# Designing a minibinder against a Parcubacteria four helix bundle protein

The target is a four helix bundle protein from the Parcubacteria group, possibly one domain of a longer chain.

Target sequence: MLERAKAAYKMWLIVHRKMARSERFGIGDRIDALWLDLLDSLRKAAYASVSQKLPPLEEALRAVDAVRFFIQIAWESDLMAQSHFISLGKDIEEIGRMVGGWKRGILAKNPPRLQQDGKR

Starting binder, 63 residues long: SIKEDLEFFAKKLAKRSGDNPEVKEFLKNYDINSDESIRRLLLLFDKYVYSEDGYDDPDFDEQ

Predicted structure:
């Protein structure tokens, strides 16, 4: 998962570098920051114990939503080429599905507030 | 490839839209080589797949 997210970010960097200056420092910088938030959240989730993975996974899903929302706006506003939007859109959709699945898998194994005592 | 990526969007749109007649009619006849058709596909995807509440995708079939 993290490797896929890093690969998608590298594609985003190519797109971001090619944006016109006014958009690059506006919506482009916002998308970049949100994408870095996604990567950082996934990194935190990877290193967290099973009982502590849910908060960073929820952060990752929020970042996925925000990136998706802003790349959609960028493309609809003709600030991003259609081919780039297709590639990045697919990547962010698949990342969101994998994060959501990871979250559901944790919830299925560790139902919230049943008997959570941290002792074994 | 861009065509494989477009097939991803079309497949997911078909799965998530259920029996929506607008989507079914579009998917029967859309031209994967037409920029207008591609644009329509991506807008329908936003409307019927991205507009769901939250990030809990009910389709947990990611492999």
């Amino acid at each position: 998962m993290l490797e896929r997210a890093k690969a998608a970010y590298k594609m985003w960097l190519i797109v971001h570098r090619k944006m016109a200056r006014s958009e690059r420092f506006g919506i482009g910088d916002r998308i970049d920051a949100l994408w870095l938030d996604l990567l950082d959240s996934l990194r935190k989730a990877a290193y967290a114990s099973v009982s502590q993975k849910l908060p960073p996974l929820e952060e990752a899903l929020r970042a996925v939503d925000a990136v998706r929302f802003f790349i959609q706006i960028a493309w609809e506003s003709d600030l991003m080429a259609q081919s780039h939007f297709i590639s990045l859109g697919k990547d962010i959709e698949e990342i969101g599905r994998m994060v959501g699945g990871w979250k559901r898998g944790i919830l299925a194994k560790n139902p919230p507030r049943l008997q959570q005592d941290g002792k074994r | 490839s861009i065509k494989e990526d477009l097939e991803f969007f079309a497949k997911k749109l078909a799965k998530r839209s259920g029996d929506n007649p607008e989507v079914k009619e579009f998917l029967k006849n859309y031209d994967i080589n037409s920029d207008e058709s591609i644009r329509r596909l991506l807008l329908l995807f936003d409307k019927y797949v991205y507009s769901e509440d939250g990030y809990d995708d009910p389709d947990f079939d990611e492999q």

The site is a mostly helical surface where the target's hydrophobic L61, V64, W75, F85 and I86 lie among charged residues such as R68, K90, E93 and R104. The starting binder meets it with helix 1, helix 3 and the loop that follows.

All structures and binding outcomes here are computed, not measured. Each variant is made from the best design so far and compared with it.

## 1. L42P

Q: L42, in binder helix 3, rests against the target's W75, F85 and I86. Would you expect L42P to destabilise the complex?

A: Yes, it is predicted to be greatly destabilised, and no reliable binding arrangement emerges. Proline probably distorts the helix while removing leucine's fit to the hydrophobic patch. L42 stays.

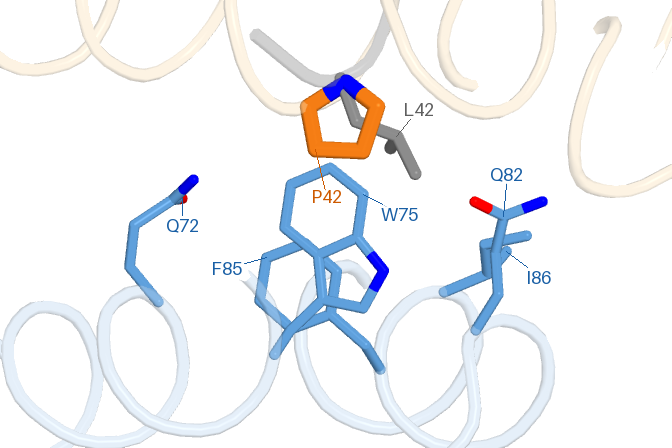
L42P near target W75, F85 and I86, with the old side chain gray, the new one orange and target residues blue. Only one of the repeated predictions is pictured each time, with dashes for its possible hydrogen bonds; the discussion ignores those that don't recur across predictions.

## 2. F8L

Q: F8, in binder helix 1, lies against the target's K90, E93 and E94. How would F8L change the interaction?

A: It would weaken it sharply, according to the prediction, and the binder cannot be placed with confidence. A broad aromatic ring may cover the carbon stems of these charged side chains better than leucine can. The mutation is dropped.

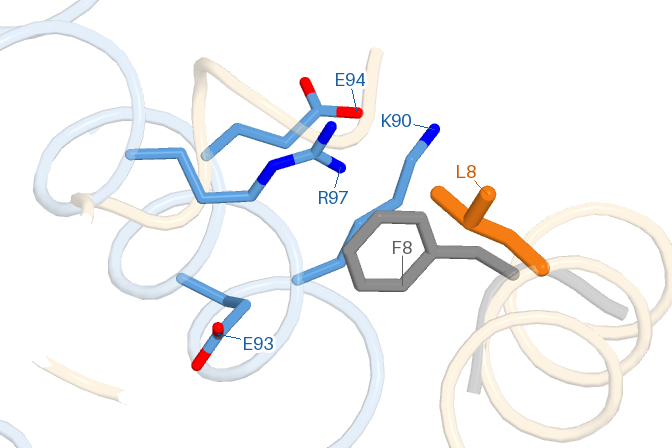
F8L beside target K90, E93, E94 and R97.

## 3. G54Y

Q: G54, in the binder's loop, has no lasting contact with the target. Does G54Y render the binder less effective?

A: No, it is predicted to be more effective. The tyrosine lies against target E93 and hydrogen bonds to it, plausibly giving the loop a new anchor. Elsewhere, binder R39, D56 and F60 gain hydrogen bonds involving backbone atoms, while D57 loses one and F45 leaves target E93. G54Y is carried forward.

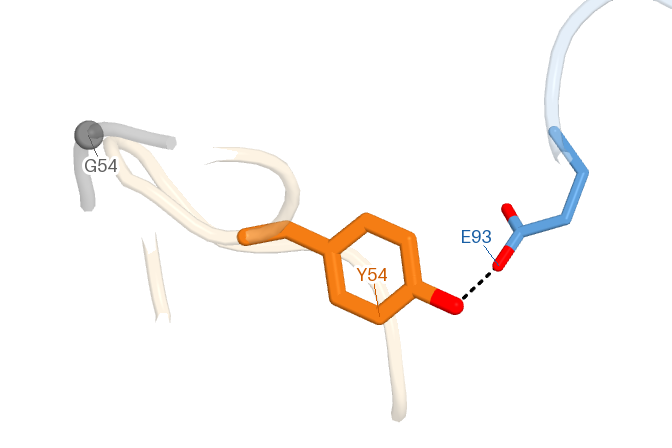
G54Y beside target E93.

## 4. F9L, D35Q, L42E and Y54H

Q: In binder helix 1, F9 touches target I86, G89 and K90. In helix 3, D35 grazes target Q82 and L42 covers the hydrophobic patch, while the loop's Y54 bonds to target E93. In your opinion, do F9L, D35Q, L42E and Y54H together push affinity up or down?

A: Predicted affinity goes far down, with no dependable model of the complex. Burying glutamate's charge against target W75, F85 and I86 is a plausible cause, but the four effects cannot be separated. None is kept.

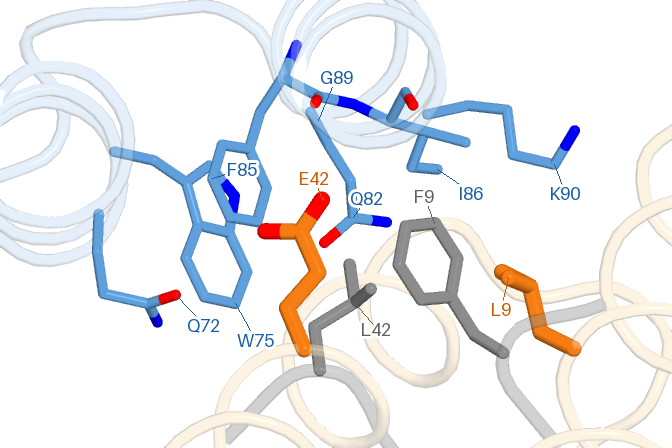
L42E and F9L with target W75, F85, I86, G89 and K90.

## 5. D46S

Q: D46, in binder helix 3, forms a salt bridge with target R68, touches Q72 and sits near the like charge of E76. Hypothetically, would D46S make binding worse or better?

A: Much worse, as modelled. Serine gives up the salt bridge but hydrogen bonds to target Q72. The binder's loop also shifts: Y54 gains contacts, Y55 leaves target V64 and G96, and D56 loses its salt bridge to target K103. That shift may contribute, though the contacts single out no cause. D46 stays.

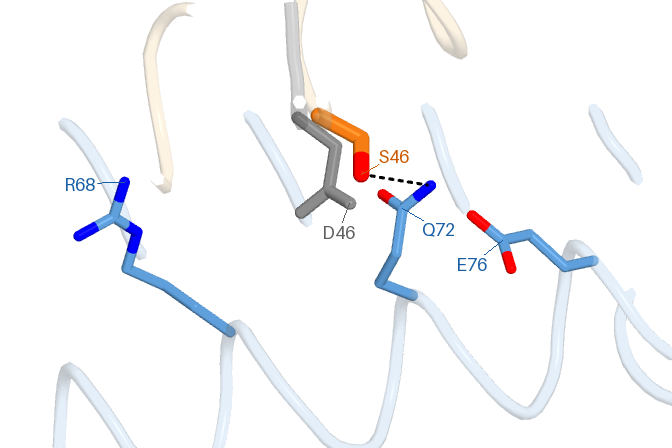
D46S among target R68, Q72 and E76.

## 6. D5G

Q: D5, in binder helix 1, leans on the target's I86 and K90. Would you expect D5G to destabilise the complex?

A: Yes, a large loss of stability is predicted. Glycine only brushes target I86. Despite some new contacts elsewhere, binder I2 leaves that same residue and binder K12 loses its salt bridge to target E93. Removing the side chain may both reduce packing and loosen helix 1. The variant is set aside.

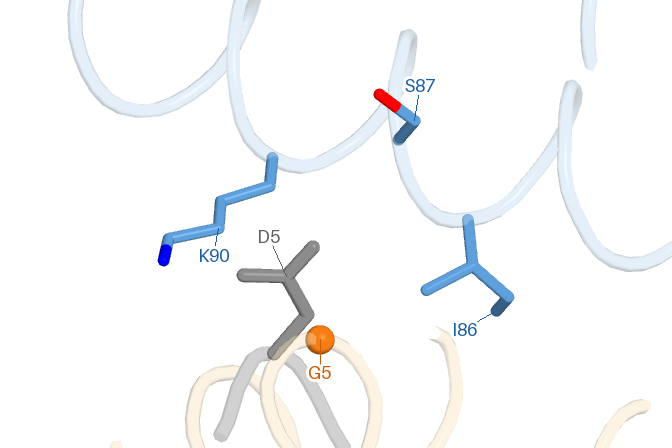
D5G near target I86, S87 and K90.

## 7. D5I, F9Y, L43G and F60I

Q: In binder helix 1, D5 and F9 both touch target I86 and K90. L43 in helix 3 meets target W75 and E76, and the loop's F60 has a backbone hydrogen bond with target R97. How would D5I, F9Y, L43G and F60I change the interaction?

A: They are expected to weaken it greatly, leaving the binder's position uncertain. Glycine could uncover target W75, or the tyrosine hydroxyl could crowd the target helix near G89, but neither effect is isolated. All four are dropped.

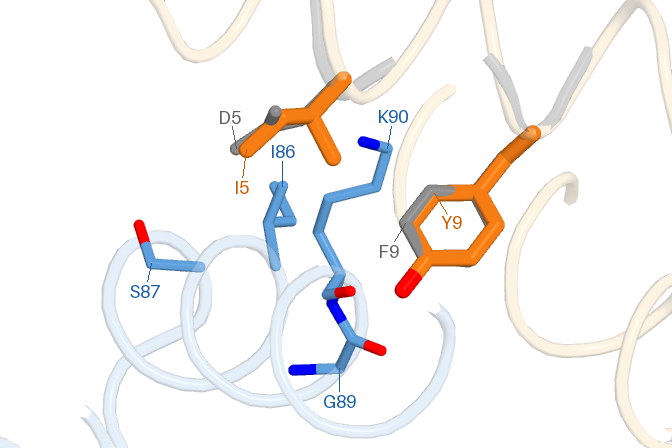
D5I and F9Y with target I86, S87, G89 and K90.

## 8. Y55W

Q: Y55, in the binder's loop, contacts the target's L61, V64, D65, E93 and G96. Does Y55W render the binder less effective?

A: No, it is predicted to be far more effective. Tryptophan keeps those contacts, reaches target I92, and adds a hydrogen bond to D65 and a backbone hydrogen bond to R104. Binder F9, F45 and Y50 also gain interactions with target E93. The larger ring probably fills this partly hydrophobic surface better, with an NH suited to its acidic edge. Y55W is carried forward.

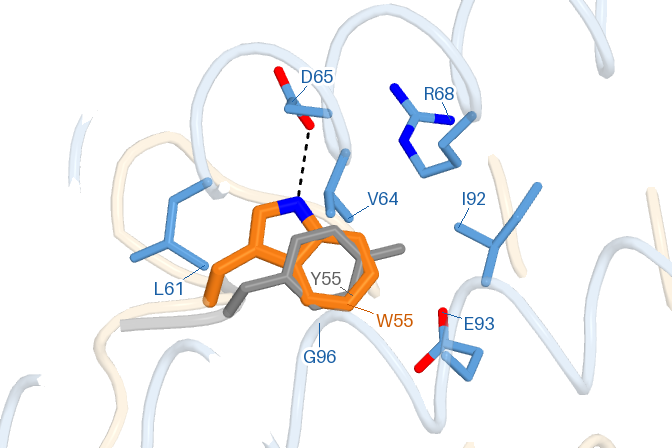
Y55W among target L61, V64, D65, I92, E93 and G96.

## 9. L6V, F8D, R39S and D61N

Q: In binder helix 1, L6 touches target I86, and F8 touches target K90 and E93. R39 in helix 3 meets target W75 and the E76 backbone, while the loop's D61 pairs with target R104. Would you say L6V, F8D, R39S and D61N push affinity up or down?

A: Far down, in the prediction. Binder V6 and S39 retain their packing partners, though S39 lacks the hydrogen bond, and N61 switches to target R97. Binder D8 forms a salt bridge with target K90 but brings negative charge close to E93. That repulsion and the missing ring may contribute, although no mutation is isolated. None is kept.

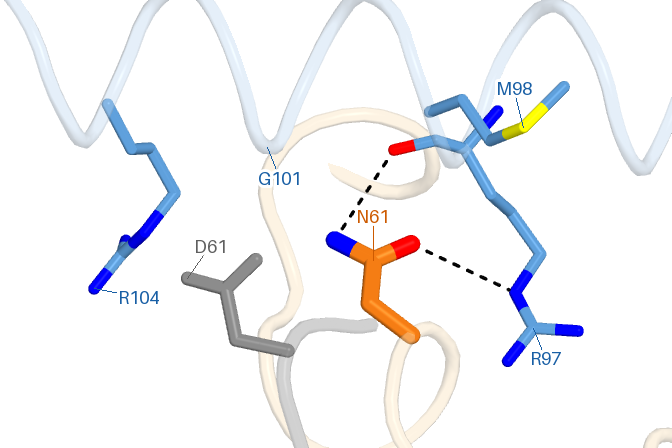
D61N near target R97, M98, G101 and R104.

## 10. I2V, F8K, Y50W and D61Y

Q: In binder helix 1, I2 touches target S83 and I86, and F8 covers target K90 and E93. In the loop, Y50 touches target R68 and hydrogen bonds to E93, while D61 pairs with target R104. Hypothetically, would I2V, F8K, Y50W and D61Y make binding worse or better?

A: Computed binding is much worse. On the binder, V2 retains only target I86, K8 has no stable contact and W50 lacks the hydrogen bond. Y61 trades its salt bridge for packing against target G100, G101 and R104. A looser hold around target E93 may explain the combined result. The set is dropped.

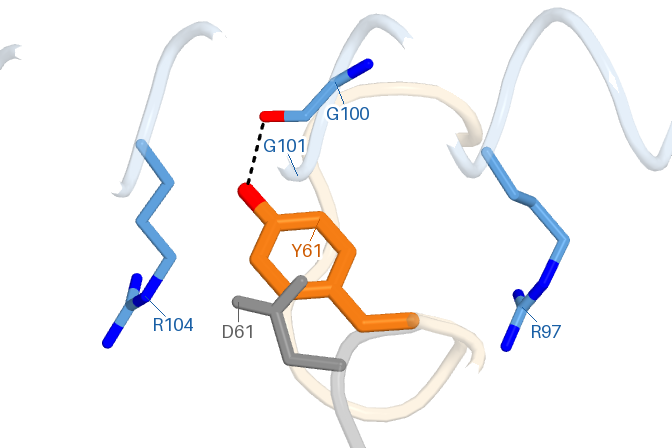
D61Y near target R97, G100, G101 and R104.

## 11. E62D

Q: E62, in the loop at the binder's end, makes no persistent target contact. Would you expect E62D to destabilise the complex?

A: No, predicted stability stays about the same. Aspartate likewise stays clear of the target, so shortening this side chain while keeping its charge probably matters little. Binder D5 loses contact with target I86 at no evident cost. The best design so far is unchanged.

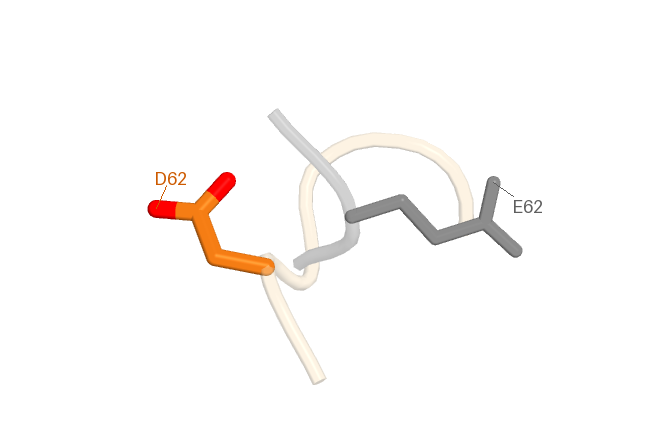
E62D, with no target residue close enough to be drawn.

## 12. D46G

Q: D46, in binder helix 3, still pairs with target R68, touches Q72 and lies near E76. How would D46G change the interaction?

A: It is predicted to change little. Glycine loses the salt bridge and scarcely reaches target Q72, but also removes the like charge near E76, so the effects may offset. The salt bridge therefore seems dispensable. The local contacts do not explain why serine fared so much worse, though it was tried before Y55W. D46 is retained.

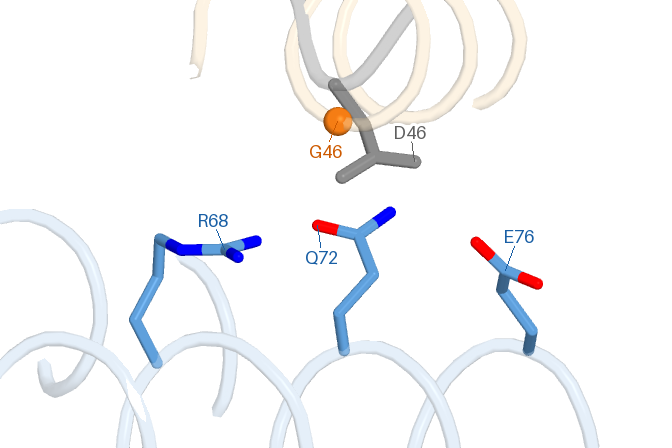
D46G among target R68, Q72 and E76.

## 13. D61L

Q: D61, in the binder's loop, forms a salt bridge with target R104. Does D61L render the binder less effective?

A: No, it is modelled as about equally effective. Leucine rests against target R104, so contact with arginine's carbon stem may compensate for the lost charge pairing. The mutation is not carried forward.

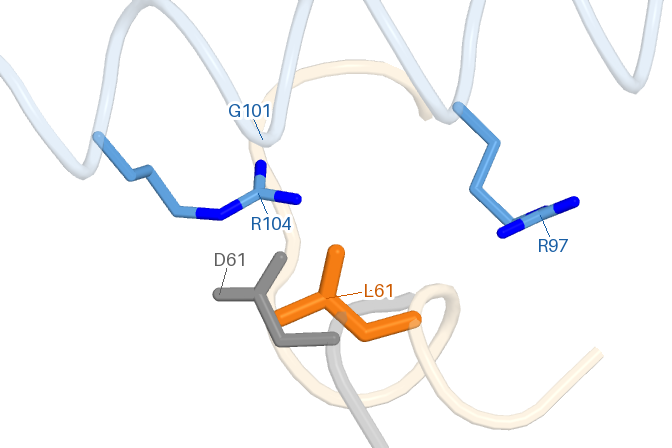
D61L near target R97, G101 and R104.

## 14. Y50W

Q: Y50, in the binder's loop, lies against target R68 and E93 and hydrogen bonds to the latter. In your view, does Y50W alone push affinity up or down?

A: Predicted affinity falls steeply. Tryptophan touches both residues but loses the hydrogen bond, and binder F9 and F45 come away from target E93. Tyrosine's size and hydroxyl may help organise the rings around that glutamate. This could also account for some of the loss in variant 10. Y50 stays.

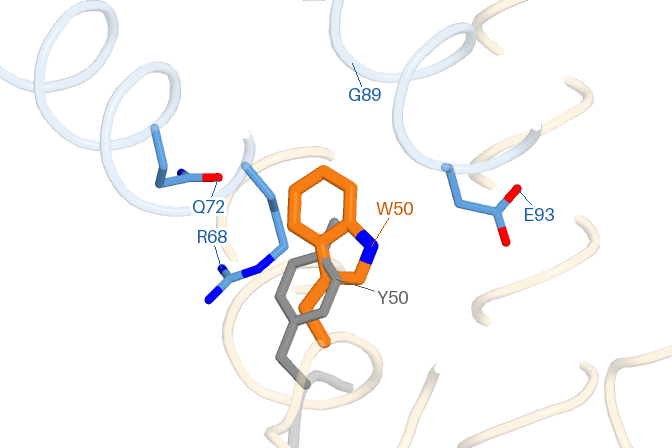
Y50W with target R68, Q72, G89 and E93.

## 15. I2E, F8Y, K15R and E62D

Q: In binder helix 1, I2 touches target S83 and I86, and F8 covers target K90 and E93. Neither K15 in that helix nor the loop's E62 has a regular target partner. Hypothetically, would I2E, F8Y, K15R and E62D make binding worse or better?

A: Better, by prediction. Binder Y8 preserves the ring's contacts and adds a hydrogen bond to target E93. Binder E2 still touches target I86, R15 and D62 remain unengaged, and D61 moves its salt bridge from target R104 to R97. The new hydrogen bond may help, but no single mutation can take the credit. All four are carried forward.

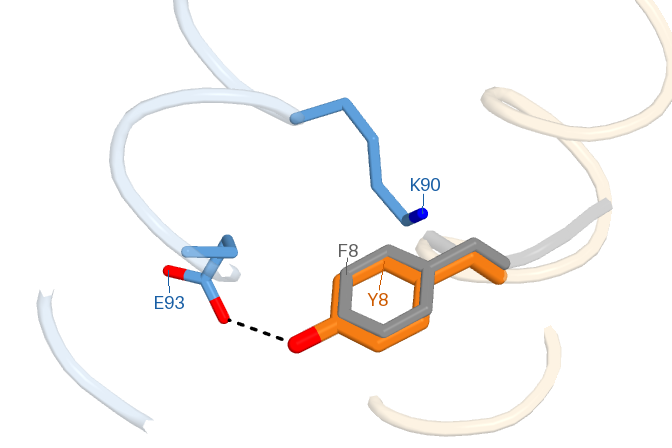
F8Y beside target K90 and E93.

## 16. E2R, Y8H, L42I and D61A

Q: In binder helix 1, E2 touches target I86 and Y8 engages target K90 and E93. L42 in helix 3 covers target W75, F85 and I86, and the loop's D61 pairs with target R97. Would you expect E2R, Y8H, L42I and D61A to destabilise the complex?

A: Yes, the modelled complex is strongly destabilised. Binder R2 and A61 only skim the target, H8 loses steady contact, and I42 no longer reaches target I86. Binder W55 and D57 also lose backbone hydrogen bonds to target R104. Several losses probably add up, in unknown shares. None of the mutations is kept.

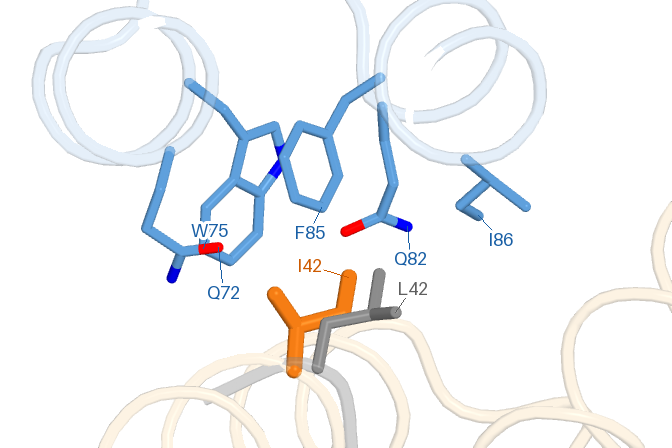
L42I near target W75, F85 and I86.

## 17. F9N

Q: F9, in binder helix 1, sits against the target's G89, K90 and E93. How would F9N change the interaction?

A: It is predicted to weaken it severely, and no trustworthy bound structure results. Target G89 has no side chain, leaving a shallow surface that a phenyl ring probably covers much better than small, polar asparagine. F9 stays.

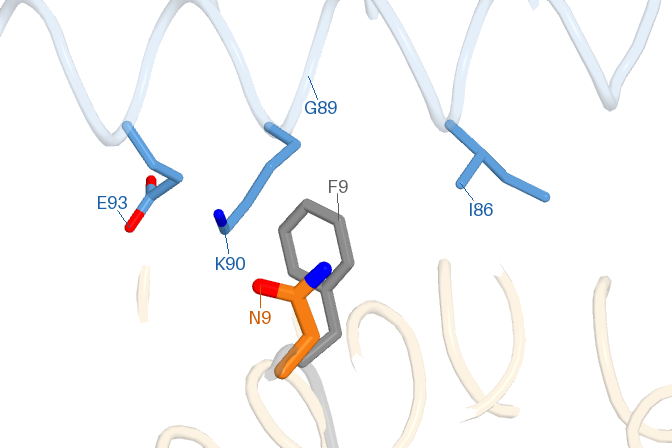
F9N near target I86, G89, K90 and E93.

## The resulting design

Variant 15 is the best overall, with far better predicted binding than the start and a confidently modelled interface. It carries I2E, F8Y, K15R, G54Y, Y55W and E62D.

Final sequence: SEKEDLEYFAKKLARRSGDNPEVKEFLKNYDINSDESIRRLLLLFDKYVYSEDYWDDPDFDDQ

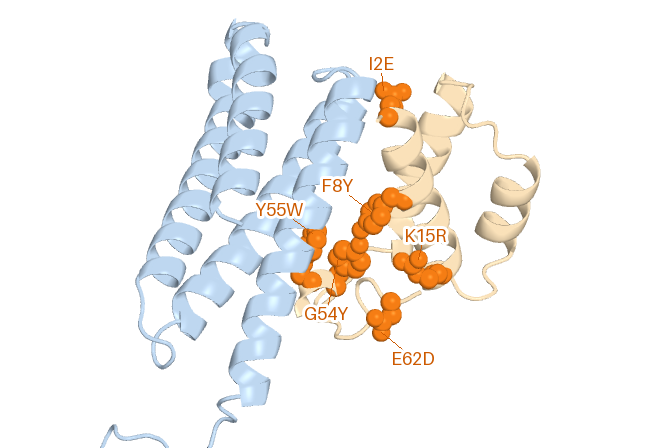
The whole final complex, with the target pale blue, the binder pale orange and side chains that differ from the start as orange spheres.

## What this target wants from a binder

In the binder's loop, the predictions favor tryptophan at 55, spanning target L61, V64 and I92 and bonding to D65, and tyrosines at 50 and 54 that hydrogen bond to target E93. In helix 1, they favor phenylalanine or tyrosine at 8, phenylalanine at 9 over target G89, and aspartate over glycine at 5. In helix 3, they favor leucine at 42 against target W75, F85 and I86.

Binder positions 61 and 62 appear more tolerant, while 46 is ambiguous, accepting glycine in one design but not serine in an earlier one. The predictions argue against proline at 42, losing the rings at 8 or 9, and enlarging 50 to tryptophan. Charged residues at 8 or 42 also look unfavorable, though that evidence comes only from combined mutations.